Designing a minibinder against a bacterial GST C-terminal domain

An asparagine near the start of a helix, with its side chain and backbone both available for hydrogen bonding, marks one end of the site on this target, a GST C-terminal domain-containing protein from Pseudomonadota. The structures and binding outcomes here are all computed, with no affinity measurements behind them.

Target sequence: MVLNGLQLTITDFVAEVHDTHHPIAVELYYEDQKKTAKLRAGHFLEHRVPKYMGYFERVLARNPKSDSHIFGKSLTYVDLSLFQVVEGLHYAFPRAMKNFAEHYPGLSALRELVRSRPNIARYLASSRRIPFNESGIFRHYPELDRPAP

Starting binder, 89 residues: MTNKELYDELLRLLDEAAEEHPDLKSVVESIKQILEDYGPIPLSHLQHFASEIYLSVANAEDNGLDGLEDFADKAAELMKEKMKEEENQ

Here is the predicted structure of the unmutated complex.
């Protein structure tokens, strides 16, 4: 119940990420909606990222069972999804995310915890991993990026 | 293959894994929930969804729950094949 609610919140954030480059319609090419995408990405980086990342930072800080996990004492699928989202943000908006660790130390610690797990580390280095790309949710369009807050 | 065909095949492979390894039932249910939250997987979501699946598989292995490697191998081939189809269009 609680885990699924947190996961659905992450799913909502992922949809907002896609909207930064496809704000009008998913069926249109990025080049056809670039001006609107610049406006949407600006608002997303300034207001939405701090709202969502701040929320999960507070959830981490308030977990009575652990300082390093979203829920309970061990990694769950929500922690893994947050890891993927934070990785995606750094791929898509490297300038805007430059000071991420200063603003979100709990999420940054979670990021390193997940990355350091032996089989996760092996997976991340493997050919099974599909790298971030310009067909997916998290895309690197430098014109959508912003200076770090 | 269609987005629905990929989705249905991944569900079938997950059910097969849980039948072969009943101790994996909880992990399989978690991956199925991720599938259900996104629904049939369009190309735009494929990288993200693959990452969610494989992180869950690797985390299960780190927790000593073996038996998902066959699923992971088959899923990887399906997803890479889906990506190749979309790139050629």

That asparagine is the target's N119. The binder lays its third helix across the site, flanked by its second and fourth. Each variant is made from the current lead, initially the starting binder, and compared with it.

Replacing N with M at position 59 is predicted to impair binding. The binder's third-helix N59 touches the target's L80, and methionine also reaches L75 and T76. However, binder D62 loses its hydrogen bond to the target's I120 backbone, which may outweigh the added packing.

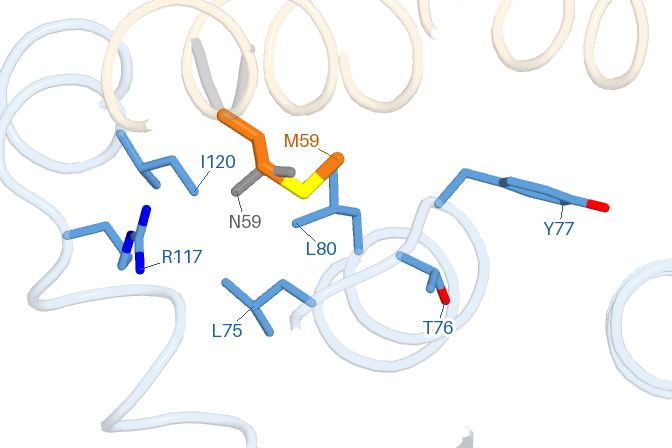
N to M at position 59 near target L75, T76 and L80, with the old side chain gray, the new one orange and target residues blue. In every panel, a dashed line is a polar contact in that particular model; the text follows the consensus of the predictions, so the two can differ.

Y to M at position 38 with Q to M at position 47 leaves the score about level. Second-helix position 38 loses its hold on target T11 and V14. Third-helix position 47 keeps target I130 and reaches S135, but gives up P131, F132 and a backbone hydrogen bond. New packing elsewhere may offset these losses.

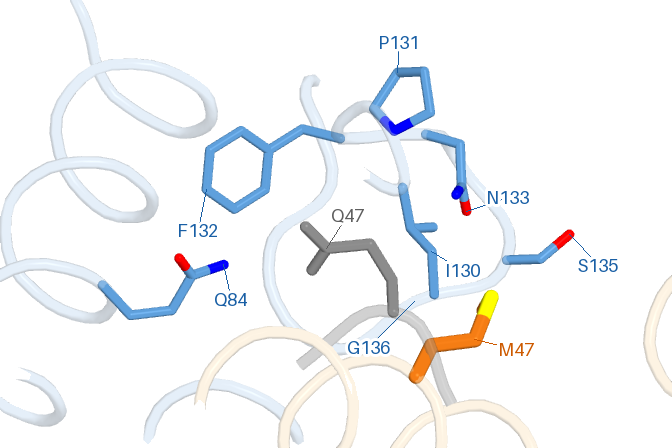
Q to M at position 47, with target I130, P131, F132 and S135.

D to S at position 73 makes little predicted difference. This fourth-helix residue loses its salt bridge to target R128, which seems dispensable, perhaps because the binder's E69 also pairs with that arginine.

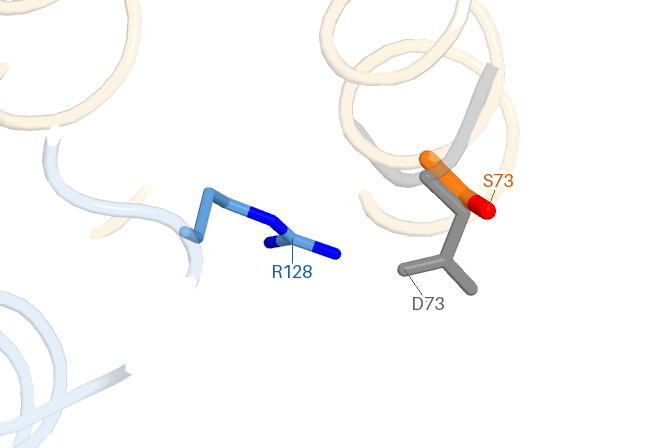
D to S at position 73, with target R128.

Y to V at position 54 is inferior by the score. Both side chains reach from the third helix to target Y123 and R128, so the partners alone do not explain it. A broad aromatic ring probably covers them better than a short, branched group.

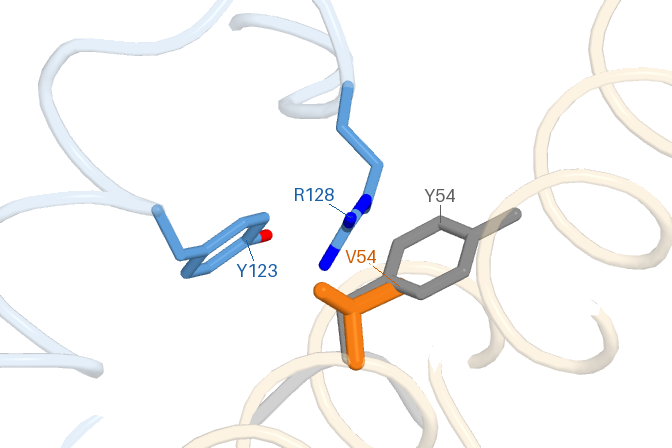
Y to V at position 54, with target Y123 and R128.

A to M at position 58 is predicted to improve binding. The third-helix alanine touches target N119 and I120, and methionine extends to Y123 as well, plausibly filling nonpolar space. Binder N59 also picks up target L75, and binder K80 meets I130. This variant becomes the current lead.

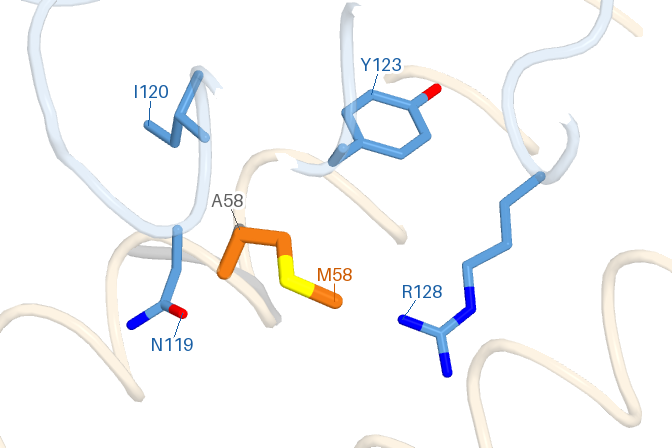
A to M at position 58, with target N119, I120 and Y123.

With H to Y at position 45, predicted binding barely moves. The larger ring, early in the third helix, keeps target I137 and adds V14, but the replacement is not retained.

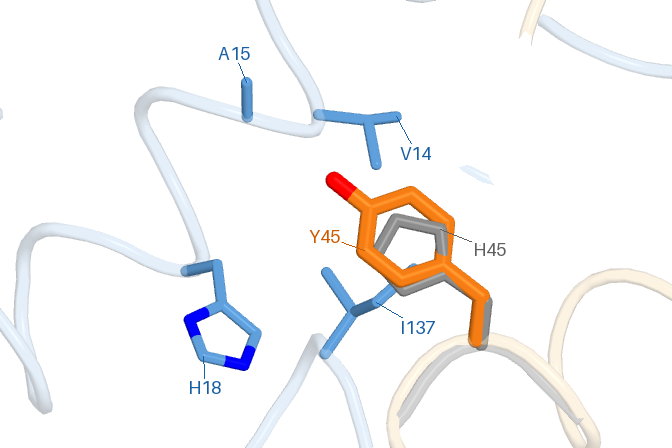
H to Y at position 45, with target V14 and I137.

A to D at position 50 with D to S at position 62 is predicted to weaken binding. In the third helix, D50 puts a charge against the target's nonpolar I130, which alanine only grazes. The binder's D62 had hydrogen-bonded to the N119 side chain and the N119 and I120 backbone, while serine hardly reaches the target. Either replacement could be responsible.

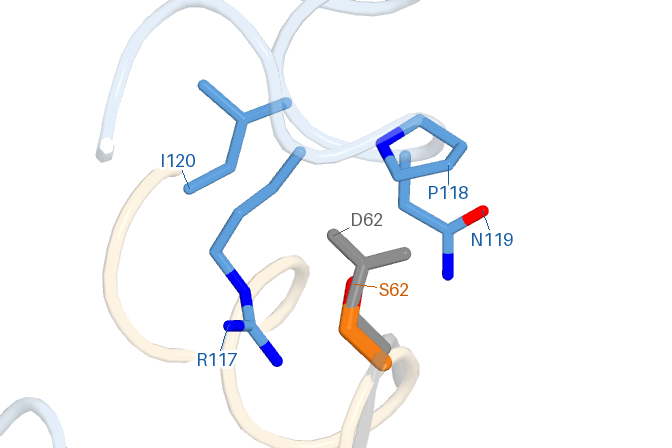
D to S at position 62, with target R117, P118, N119 and I120.

Q to K at position 47 scores as inferior. Lysine stays against target I130 and trades the hydrogen bond to its backbone for bonds to N133 and the P131 backbone, while binder H48 loses target I137. Since uncharged methionine was tolerated in a paired variant, the positive charge may suit this loop poorly.

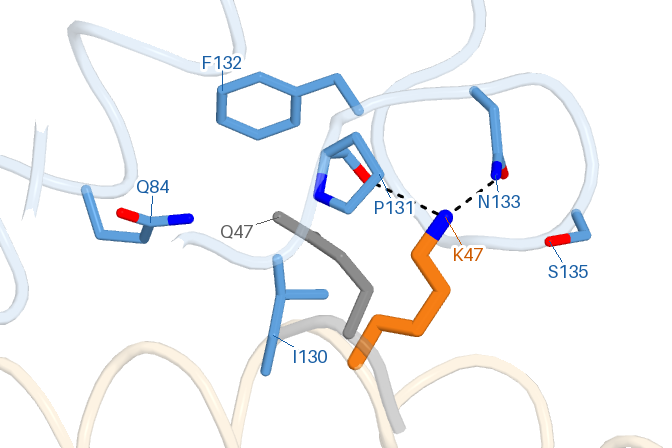
Q to K at position 47, with target I130, P131 and N133.

D to H at position 62 impairs predicted binding. Histidine keeps only target R117, losing the aspartate's hydrogen bonds to N119 and I120. A compact carboxylate is well suited to accepting bonds from backbone amides at a helix start, and the ring probably cannot take over that role.

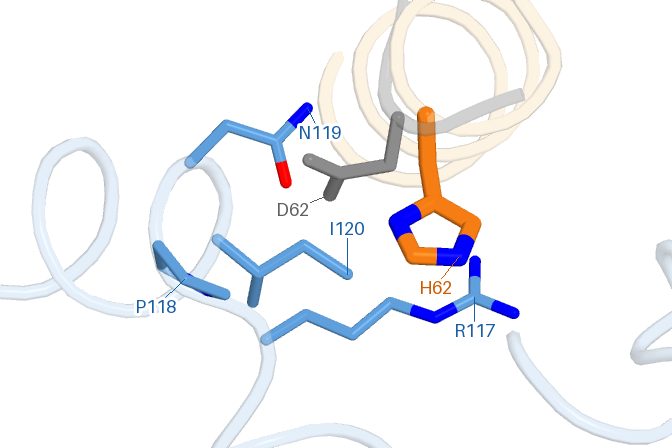
D to H at position 62, with target R117, N119 and I120.

E to D at position 52 is roughly neutral by the score. The shorter third-helix acid loses the hydrogen bond to target S81, suggesting that this bond contributes little. The current lead keeps glutamate.

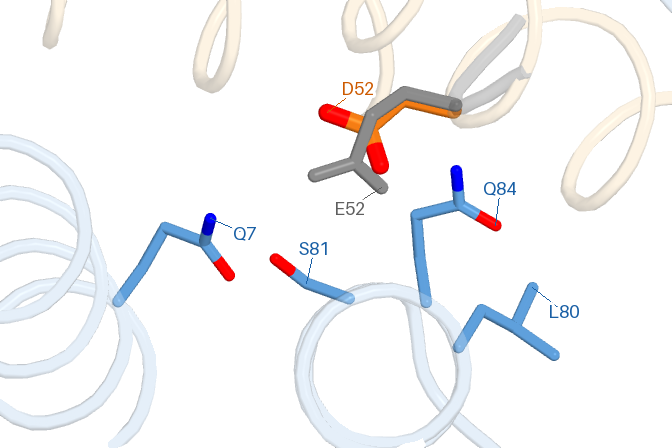
E to D at position 52, with target S81 and Q84.

D to V at position 62 with M to L at position 83 is predicted to impair binding severely. Valine rests against target R117 and N119, but its side chain cannot hydrogen-bond. Fourth-helix position 83 only brushes the target with either residue. Losing the aspartate is the likelier cause, although leucine is not tested alone.

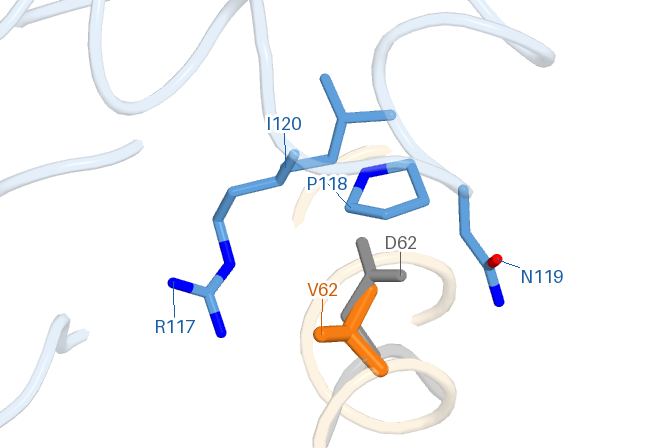
D to V at position 62, with target R117, N119 and I120.

For S to A at position 44, the prediction is essentially unchanged. Both residues, early in the third helix, touch target G136 and bond to I137 backbone to backbone, which needs no hydroxyl. Serine stays.

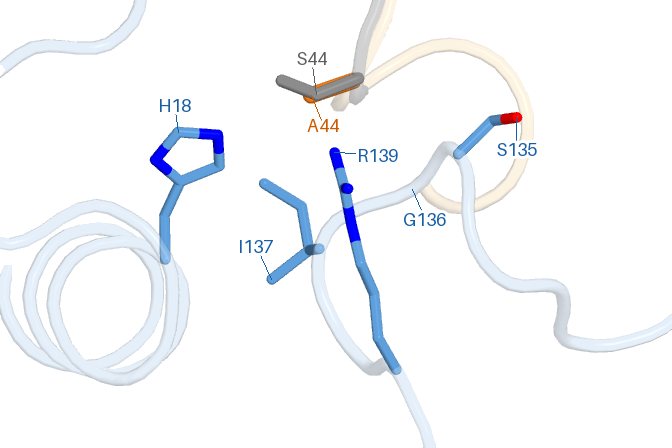
S to A at position 44, with target G136 and I137.

Y to T at position 54 with E to D at position 61 is inferior by the score. Threonine keeps target Y123 but no longer packs against R128, while either acid at third-helix position 61 touches N119. As with valine, a small side chain may cover too little surface.

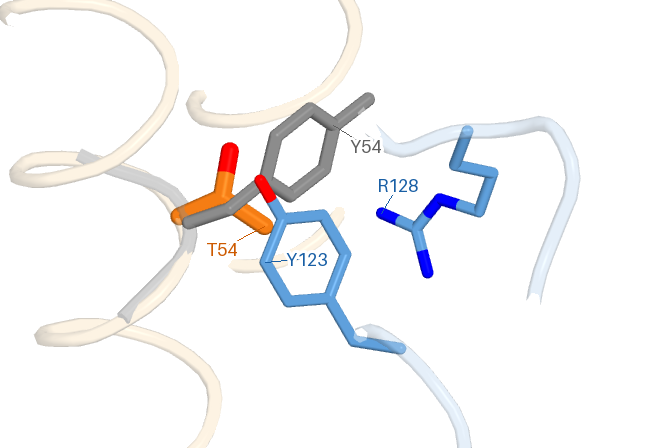
Y to T at position 54, with target Y123 and R128.

E to D at position 61 alone has no clear effect on predicted binding and is not kept. Contact with target N119 persists, which points to the loss of the binder's Y54 as the problem in the preceding pair.

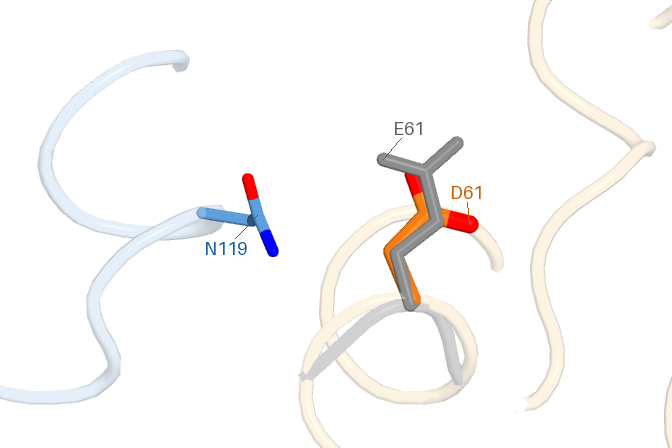
E to D at position 61, with target N119.

S to A at position 30 with A to V at position 50 scores about even with the current lead. Second-helix position 30 still touches target Y77, and valine now packs against I130. Binder Q47 gains a hydrogen bond to N133 while S44 loses its backbone bond to I137, so gains and losses may cancel.

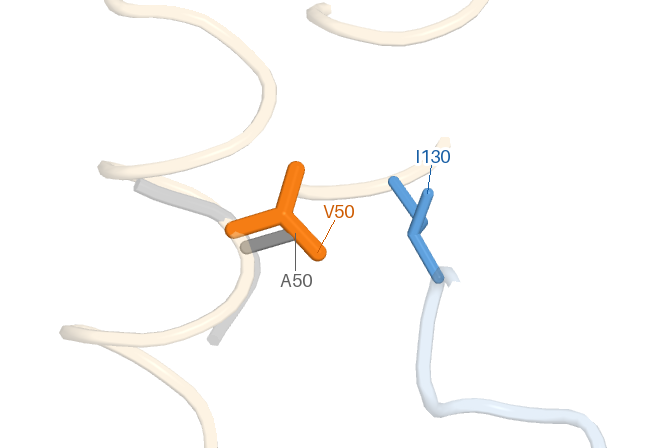
A to V at position 50, with target I130.

D to L at position 37 with A to I at position 50 is superior by the score. Second-helix position 37 sheds a charge and shifts from target L8 to Q7. Isoleucine gives target I130 a nonpolar partner, and binder Q47 bonds to N133. Better hydrophobic packing is a plausible reason, but neither replacement can be credited separately. Both enter the current lead.

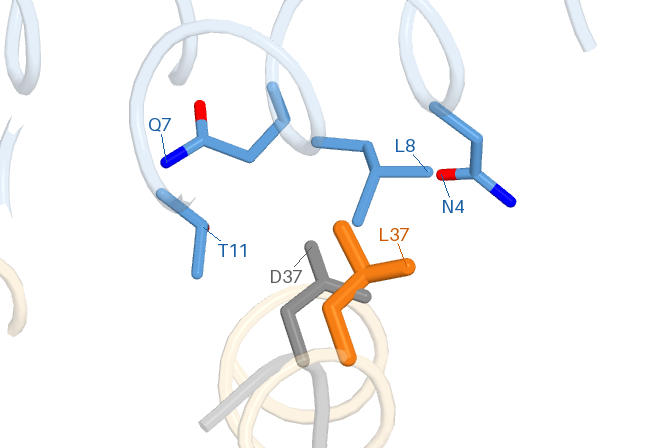
D to L at position 37, with target Q7 and L8.

Reverting M to A at position 58 leaves predicted binding about the same, despite losing this residue's contact with target Y123. Methionine stays, but its earlier benefit evidently does not show up in every background.

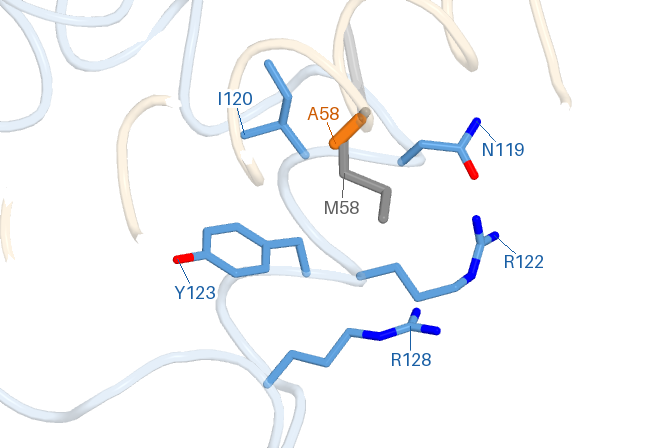
M to A at position 58, with target N119, I120 and Y123.

The best design carries L37, I50 and M58. It is far superior to the start by the score, and its interface is modelled with confidence.

Final binder: MTNKELYDELLRLLDEAAEEHPDLKSVVESIKQILELYGPIPLSHLQHFISEIYLSVMNAEDNGLDGLEDFADKAAELMKEKMKEEENQ

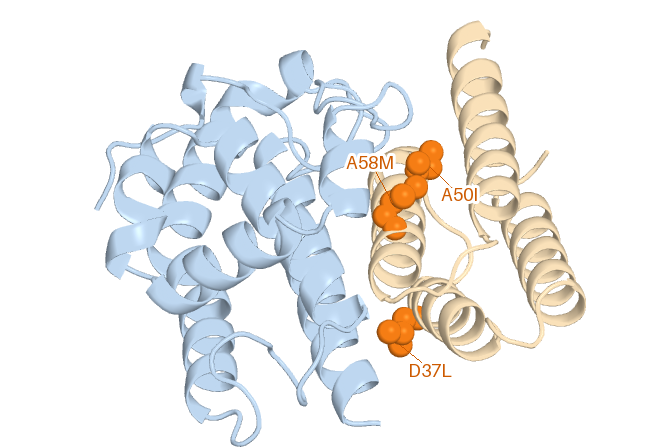
The final complex, with the target pale blue, the binder pale orange and side chains that differ from the start as orange spheres.

The predictions favor, above all, a binder aspartate at position 62 to hydrogen-bond with target N119 and I120, and a broad ring such as tyrosine at position 54 against Y123 and R128. Between them, binder L55 packs among target L80, F83, I120 and Y123, though no variant tests it. Nonpolar side chains at binder positions 37 and 50, facing Q7 and I130, are favored as a pair, and methionine at 58 is a less certain asset. Binder positions 44, 45, 52, 61 and 73 tolerate the replacements tried. The predictions argue against removing the aspartate at 62, putting a small branched residue at 54, or using lysine at 47 or methionine at 59.